# Shaping a minibinder for a Leptospira helix-turn-helix protein

Target, a DNA-binding helix-turn-helix protein from Leptospira (possibly one domain of it): MTDEAKRLQKFMKQLGLTQVQIANETGYSQASISRYINGRDMDMQFLLKLKERYNANPIWFPTGEGSMFLSSSEELDKQTDEIRFLIRGLKEREGMLQFVQRIVKTTDSEWKKVQEMVRLLLGQDD

Starting binder, 65 residues: MSPPLKDLFEEFFALGISSTAGILEFILAYIDIYRAENGDPDLDPDDVLDAFEEDLDAYKEYYRQ

Backbone model:
């Protein structure tokens, strides 16, 4: 049994869902649900239906990463605030985003040279 | 929002990433996709970041429904 199929069965057990109920809620056939339970790879359209109907995390089924359910509205607000804070930092100094884009493309050797140059120019930072 | 950008948002938020490095990678990936889709690799980065903030707000509103 695939790990994806095991996670689908765990999801169904936790919510008390039958194959018929999932078929009805998603518009998929019961035969398709049976195939997913028996290890057929779940397509993205099906995963998005589970997200829409049950707040299920579509990444969790194939990968096991994240949680079975998507984040709460409060957690989403916190995540978006953190993203916006970083965006504001990138915009605050002219040329900062272009500098970051340049630096992330350096090789490890080039990065070490940049670090050495910064140390020589600005001294030891705390 | 275009399908590639929608997929990027869905994946990022589903993974629950909160590290500065992960958030930066998200922003840089958005910029690359946005420029490619508009056919203009010379788009002003600040204009792209403004579009990103608008898509972020739209995604947050969509997610709450």
């Amino acid at each position: 049994m695939t790990d994806e199929a095991k996670r689908l069965q765990k999801f169904m057990k936790q919510l008390g869902l039958t194959q018929v109920q999932i078929a009805n809620e998603t518009g998929y056939s019961q035969a398709s649900i049976s195939r997913y339970i028996n290890g057929r790879d779940m397509d993205m359209q099906f995963l998005l239906k589970l997200k829409e109907r049950y707040n299920a995390n579509p990444i969790w089924f194939p990968t096991g990463e994240g949680s079975m359910f998507l984040s709460s509205s409060e957690e989403l607000d916190k995540q978006t605030d953190e993203i916006r804070f970083l965006i504001r930092g990138l915009k605050e100094r002219e040329g900062m985003l272009q500098f970051v884009q340049r630096i992330v493309k350096t090789t490890d050797s080039e990065w070490k040279k940049v670090q050495e140059m910064v140390r020589l120019l600005l001294g030891q930072d705390d | 929002m275009s399908p590639p950008l929608k997929d990027l948002f869905e994946e990022f938020f589903a993974l629950g990433i909160s590290s500065t490095a992960g958030i930066l990678e998200f922003i840089l990936a958005y910029i690359d996709i946005y420029r490619a889709e508009n056919g203009d690799p010379d788009l002003d980065p600040d204009d792209v970041l403004d579009a990103f903030e608008e898509d972020l707000d739209a995604y947050k509103e969509y997610y709450r429904q």

The site centres on a helical stretch of the target, where nonpolar Leu76, Ile83, Leu86, Ile87 and Leu90 lie among charged Asp77, Glu82, Arg84 and Lys91. Loops bearing Asn57, Ile59, Glu65 and Ser71 flank one end, and Leu97 and Val100 the other.

All structures and outcomes here are computed predictions, and none has been measured. Each design alters the parent, the best binder so far, and is judged against it. Changed residues always belong to the binder, and the partners named for them belong to the target.

## Helices 2 and 3 and their surroundings

Q: Arg35 in helix 2 grazes target Gln101, while Glu53 in helix 3 forms salt bridges with Arg84 and Lys91 and rests on Ile87. What follows from Arg35 to Ile and Glu53 to Asp?

A: The modelled interface holds level, and the parent stays. Ile35 finds no steady partner. The shorter Asp53 loses Lys91 and Ile87 but still pairs with Arg84, which may be enough.

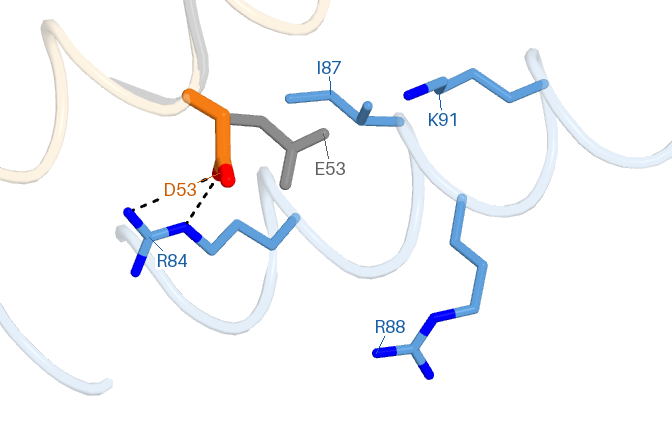
Glu53 to Asp beside target Arg84 and Lys91, with the old side chain gray, the new one orange and target residues blue. In every panel, a dashed line is a polar contact in that particular model; the text counts only contacts that most of the models share.

Q: Loop residue Ile17 brushes target Gln79. In helix 3, Pro45 lies on Leu97, and Phe52 on Ile83 and Ile87. How do Ile17 to Gln, Pro45 to Asn and Phe52 to Arg fare?

A: The modelled interface deteriorates sharply, and the binder cannot be placed reliably. A charge against two isoleucines is a plausible cause, though the three changes are not separated.

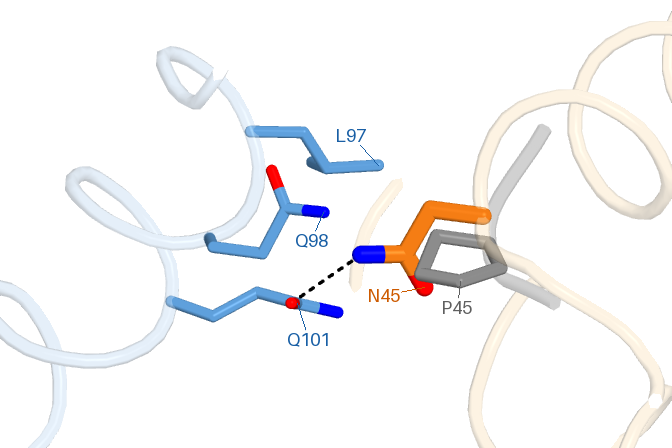
Pro45 to Asn near target Leu97 and Gln101.

Q: Tyr63 in helix 3 covers target Leu70, Ser71 and Leu76 and hydrogen-bonds to the Ser71 backbone. Arg35 only skims Gln101. What do Arg35 to Leu and Tyr63 to Ile do?

A: They leave the modelled interface much the same, so the parent remains. Leu35 has no lasting contact, and Ile63 keeps only Leu76. A sizeable nonpolar side chain may suffice at 63 in this parent.

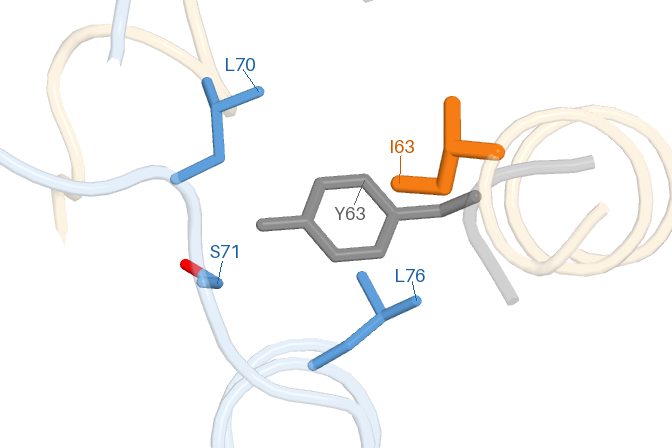
Tyr63 to Ile with target Leu70, Ser71 and Leu76.

## The target's loops and nearby helices

Q: In helix 1, Ala14 touches target Ile59 and hydrogen-bonds through its backbone to Asn57, while Leu15 leans on Glu65. What comes of Ala14 to Leu and Leu15 to Val?

A: The modelled interface improves, and this becomes the parent. Leu14 keeps the same partners, while Val15 only grazes Ile59, Glu65 and Gly66. Leucine may fill the space better, but the contacts do not explain the gain.

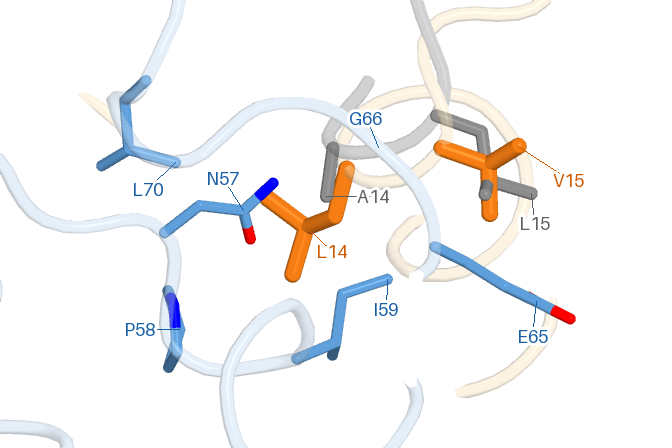
Ala14 to Leu and Leu15 to Val near target Asn57, Ile59 and Glu65.

Q: Leu14 holds target Asn57 and Ile59, and Tyr63 meets Leu70, Leu76 and the Ser71 backbone. What about Leu14 to Ala with Tyr63 to Lys?

A: This time the modelled interface deteriorates. Ala14 hardly reaches Asn57 and Leu70, and Lys63 retains only Leu76. Lost bulk at 14 or a charge beside leucine could be responsible.

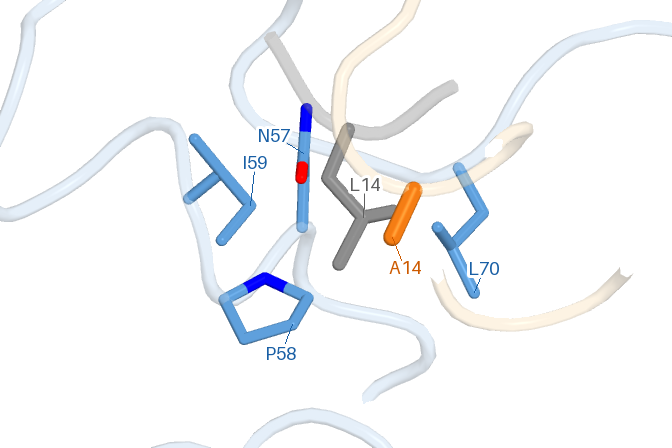
Leu14 to Ala near target Asn57, Ile59 and Leu70.

Q: Val15 skims the target loops, Gly16 in the following binder loop has no steady partner, and Ile23 in helix 2 lies on Ile83 and Leu86. How do Val15 to Arg, Gly16 to Asn and Ile23 to Lys fare?

A: The modelled interface improves, and all three carry forward. Arg15 lies against Ile59 and forms a salt bridge with Glu65. Lys23 forms another with Glu82 while keeping its nonpolar contacts, and Asn16 brushes Gly66, Ser71 and Gln79. Long basic side chains probably suit spots where an acid borders nonpolar surface.

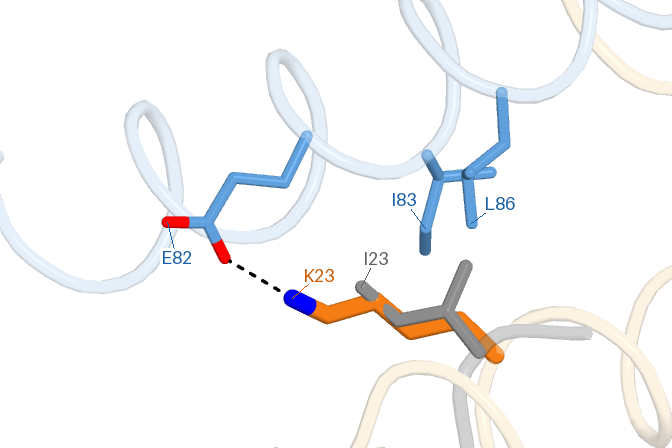
Ile23 to Lys with target Glu82, Ile83 and Leu86.

Q: Leu24 in helix 2 touches target Leu86. Arg64 in the binder's tail contacts Ser72 and Ser73 and hydrogen-bonds to the Ser71 and Ser72 backbone. What follows from Leu24 to Tyr and Arg64 to Lys?

A: Little changes in the modelled interface, and the parent is kept. Tyr24 adds Leu90 and Val100, while Lys64 engages only Ser73. A gain and a loss may cancel.

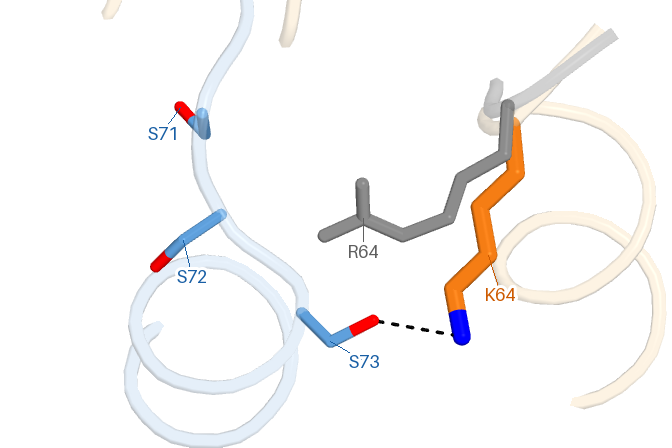
Arg64 to Lys beside target Ser71, Ser72 and Ser73.

Q: Leu14 meets target Asn57 and Ile59, and Leu24 meets Leu86. What happens with Leu14 to Tyr and Leu24 to Tyr?

A: The modelled interface improves, giving a new parent. Tyr14 keeps its partners, spreads onto Pro58 and Leu70, and hydrogen-bonds to Lys51. Tyr24 again spans Leu86, Leu90 and Val100. A broad ring with a polar tip seems to suit position 14, though the credit cannot be assigned to it alone.

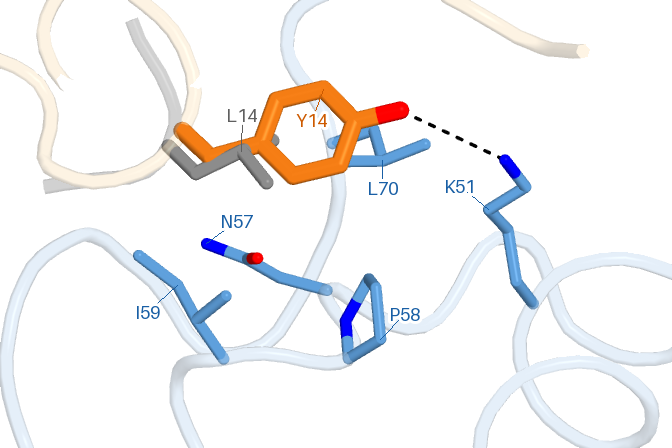
Leu14 to Tyr among target Lys51, Pro58, Ile59 and Leu70.

Q: Lys60 in helix 3 lies across target Leu76 and Thr80 and pairs with Asp77. Tyr63 holds Leu70, Ser71 and Leu76, and the backbone of tail residue Gln65 bonds to Lys51. What do Lys60 to His, Tyr63 to Ala and Gln65 to Asp do?

A: Together they make the modelled interface deteriorate. His60 swaps the salt bridge for hydrogen bonds to Asp77 and Arg84, Ala63 scarcely reaches Leu76, and Asp65 has no steady partner. This end of the binder probably loses its grip.

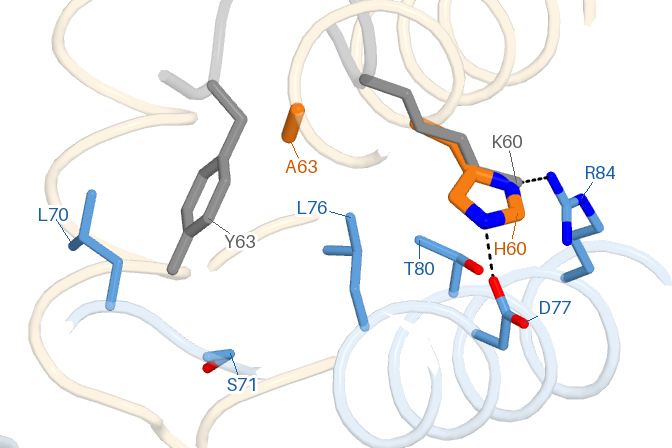
Lys60 to His and Tyr63 to Ala near target Ser71, Leu76 and Asp77.

## The central helical face and its edges

Q: Arg15 engages target Ile59 and Glu65, and Ile27 in helix 2 sits on Ile83, Ile87 and Leu90. How do Arg15 to Tyr and Ile27 to Val fare?

A: The modelled interface deteriorates severely, with no trustworthy placement. Tyrosine cannot form the salt bridge and valine has less reach, so either could contribute.

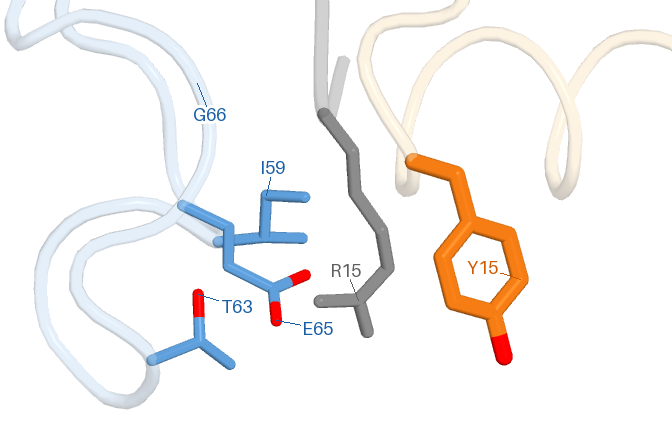
Arg15 to Tyr, laid onto the parent's pose, near target Ile59 and Glu65.

Q: Leu49 in helix 3 rests on target Ile87 and Lys91. Arg64 now hydrogen-bonds to Lys51, Asn55 and Ser71. What comes of Leu49 to Lys and Arg64 to Glu?

A: The modelled interface deteriorates so far that the binding position is uncertain. Lys49 may be repelled by Lys91, and glutamate cannot donate arginine's side-chain hydrogen bonds.

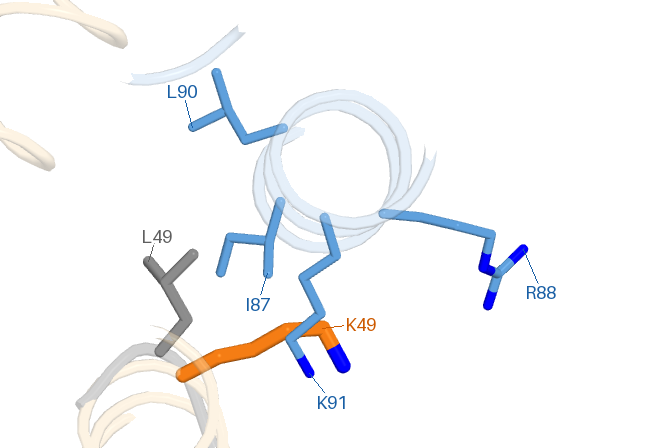
Leu49 to Lys, laid onto the parent's pose, near target Ile87 and Lys91.

Q: Phe13 in helix 1 nestles against target Leu76, Gln79, Thr80 and Ile83, while Arg64 ties into the loops. What about Phe13 to Leu and Arg64 to Thr?

A: A large deterioration of the modelled interface follows. Leu13 merely grazes Leu76, and Thr64 touches only Ser73. Both seem too small to replace the lost contacts.

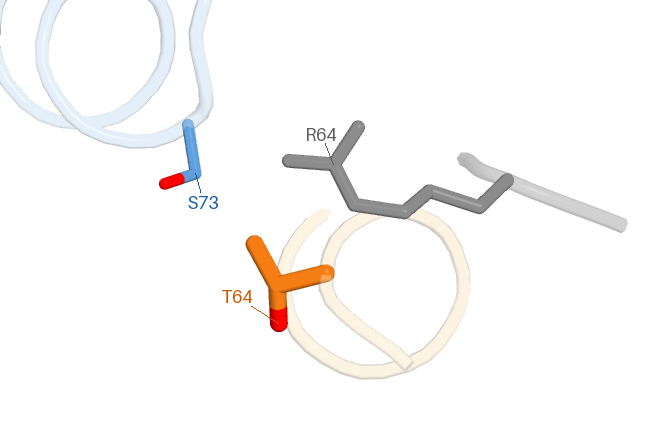
Arg64 to Thr near target Ser73, with the parent laid onto the new pose.

Q: Phe13 spans target Leu76 to Ile83, Asp46 in helix 3 brushes Lys91, and Glu53 pairs with Arg84 and Lys91. What do Phe13 to Val, Asp46 to Leu and Glu53 to Lys do?

A: The modelled interface deteriorates greatly. The binder shifts, with Lys53 pairing with Asp77 and Leu46 lying on Ile87, Arg88 and Lys91. Val13 hardly meets Leu76. Charge reversal beside two basic residues may drive the shift.

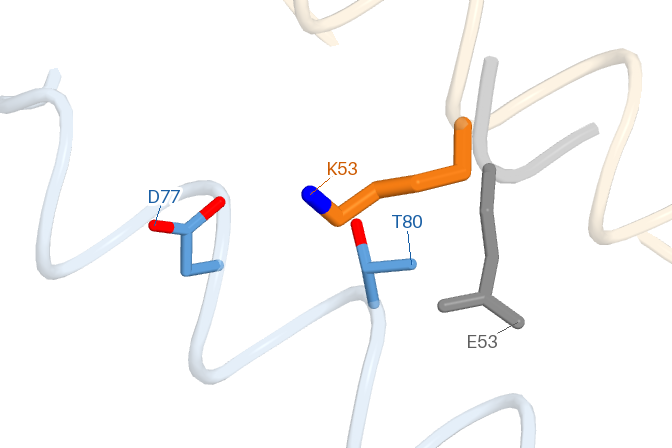
Glu53 to Lys near target Asp77 and Thr80, with the parent laid onto the new pose.

Q: Arg15 and Lys23 form salt bridges with target Glu65 and Glu82, respectively. What follows from Arg15 to Ser and Lys23 to Phe?

A: Here the modelled interface deteriorates markedly. Ser15 only skims the loops. Phe23 covers Gln79, Glu82, Ile83 and Leu86, but the added packing apparently cannot offset two lost charge pairs.

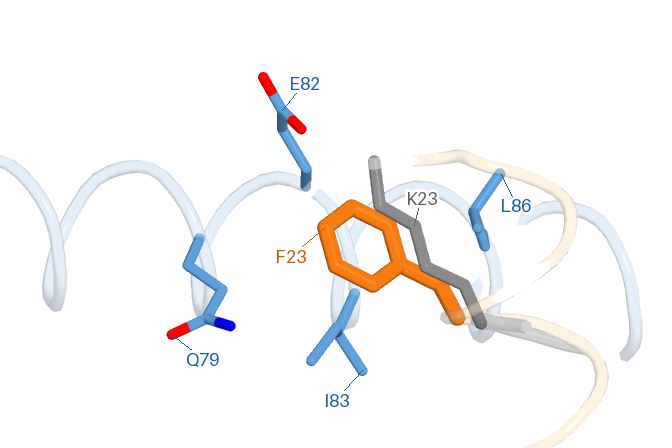
Lys23 to Phe with target Gln79, Glu82, Ile83 and Leu86.

Q: Glu53 pairs with target Arg84 and Lys91, and Leu56 in helix 3 touches Ile83. How do Glu53 to Asp and Leu56 to Phe fare?

A: The modelled interface deteriorates steeply, and no dependable arrangement emerges. Asp53 was tolerated in the starting binder, so suspicion falls on crowding by Phe56.

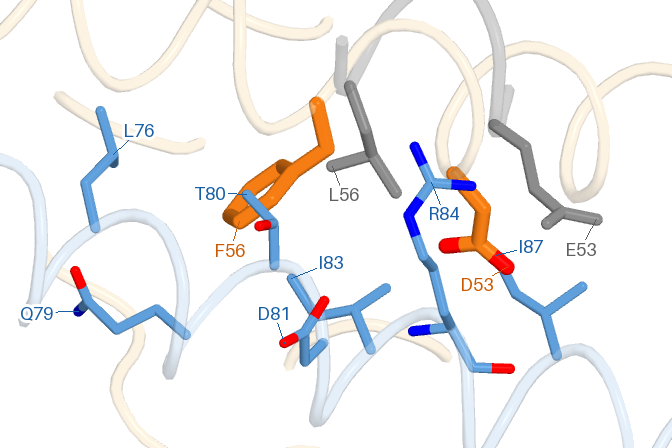
Glu53 to Asp and Leu56 to Phe, laid onto the parent's pose, near target Ile83 and Arg84.

## Around target Ser71 and the adjoining helix

Q: Asn16 lies against target Gly66, and Tyr63 against Leu70, Ser71 and Leu76. What happens with Asn16 to Gly and Tyr63 to Ala?

A: The modelled interface deteriorates substantially. Neither new residue keeps a steady contact, and the binder's Arg64 and Gln65 each lose a hydrogen bond. Bulk at 63 may steady the tail.

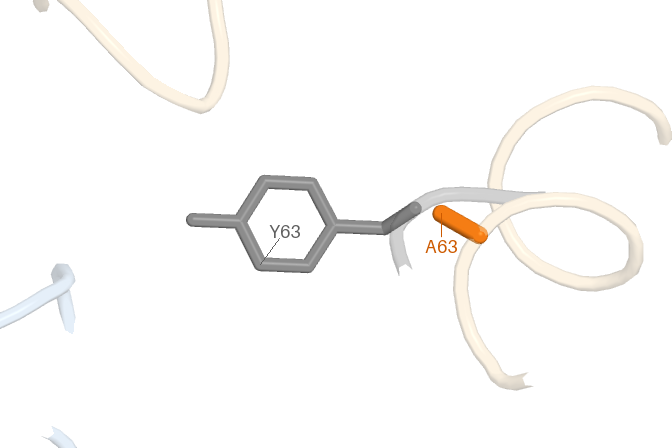
Tyr63 to Ala, with the parent laid onto the new pose and no target residue close enough to draw.

Q: Phe13 covers target Leu76 to Ile83, Lys23 pairs with Glu82, and Glu53 with Arg84 and Lys91. What comes of Phe13 to Val, Lys23 to Asn and Glu53 to Met?

A: The result is a heavy deterioration of the modelled interface. Val13 just brushes Leu76. Asn23 touches Ile83 and Leu86, and Met53 touches Arg84 and Ile87, but neither can form salt bridges. Lost charges and the lost ring probably both matter.

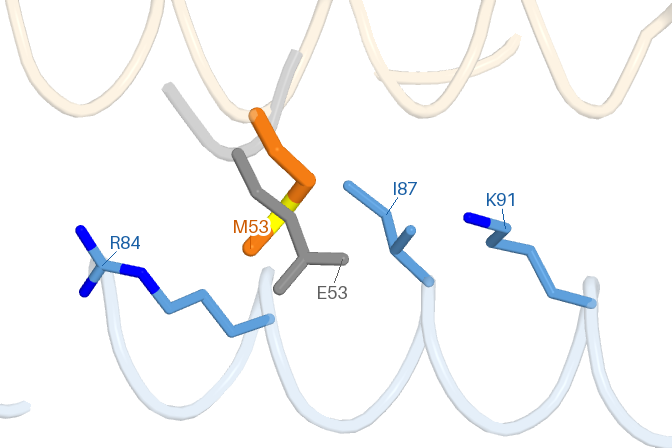
Glu53 to Met with target Arg84, Ile87 and Lys91.

Q: Tyr24 spans target Leu86, Leu90 and Val100, and Arg64 bonds to Lys51, Asn55 and Ser71. What do Tyr24 to His and Arg64 to Lys do?

A: The modelled interface deteriorates strongly. His24, smaller and more polar, keeps only Leu86, and Lys64 grazes Ser73. Lys64 appeared earlier in a design that held level, so either His24 is costly or Arg64 matters more in this parent.

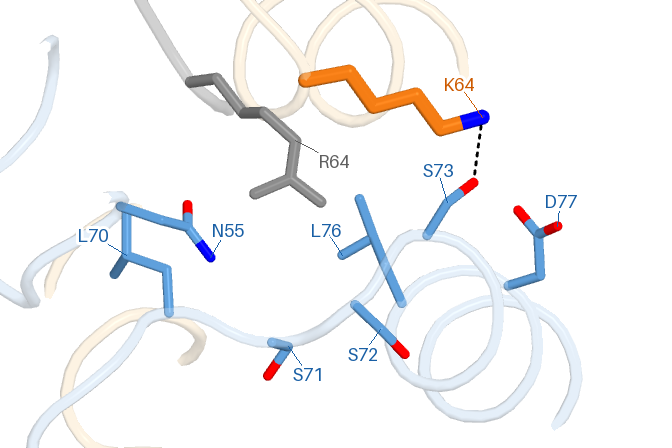
Arg64 to Lys near target Asn55, Ser71 and Ser73.

## What this target wants from a binder

The best design is the one that introduced both tyrosines. It differs from the start by Ala14 to Tyr, Leu15 to Arg, Gly16 to Asn, Ile23 to Lys and Leu24 to Tyr, and its modelled interface is confidently predicted and greatly improved.

Its sequence: MSPPLKDLFEEFFYRNISSTAGKYEFILAYIDIYRAENGDPDLDPDDVLDAFEEDLDAYKEYYRQ

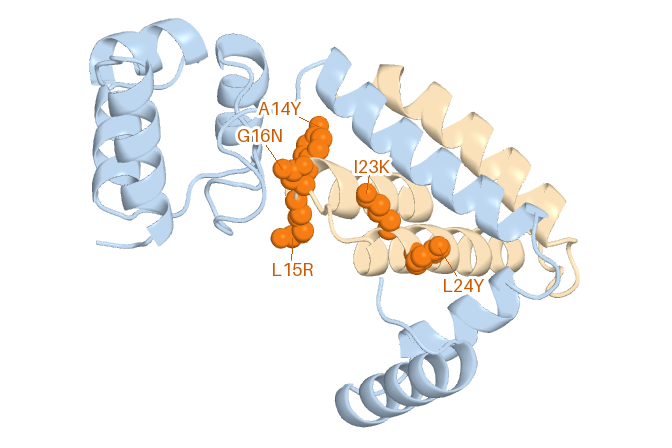
The final complex, with the target pale blue, the binder pale orange and side chains that differ from the start as orange spheres.

The predictions favor a nonpolar core, with binder Phe13, Ile27, Leu49, Phe52 and Leu56 covering the target face from Leu76 to Leu90. Around it they favor complementary charges: binder Arg15, Lys23 and Lys60 for target Glu65, Glu82 and Asp77, and an acid at binder position 53 for target Arg84. At the edges they favor tyrosines at binder positions 14 and 24, a bulky uncharged residue at 63, and Arg64 reaching the target's loops.

They disfavor shrinking binder Phe13, cutting Tyr63 to alanine, enlarging Leu56, putting charges in the core and removing the salt bridges. Because the changes came in groups, each preference is an inference.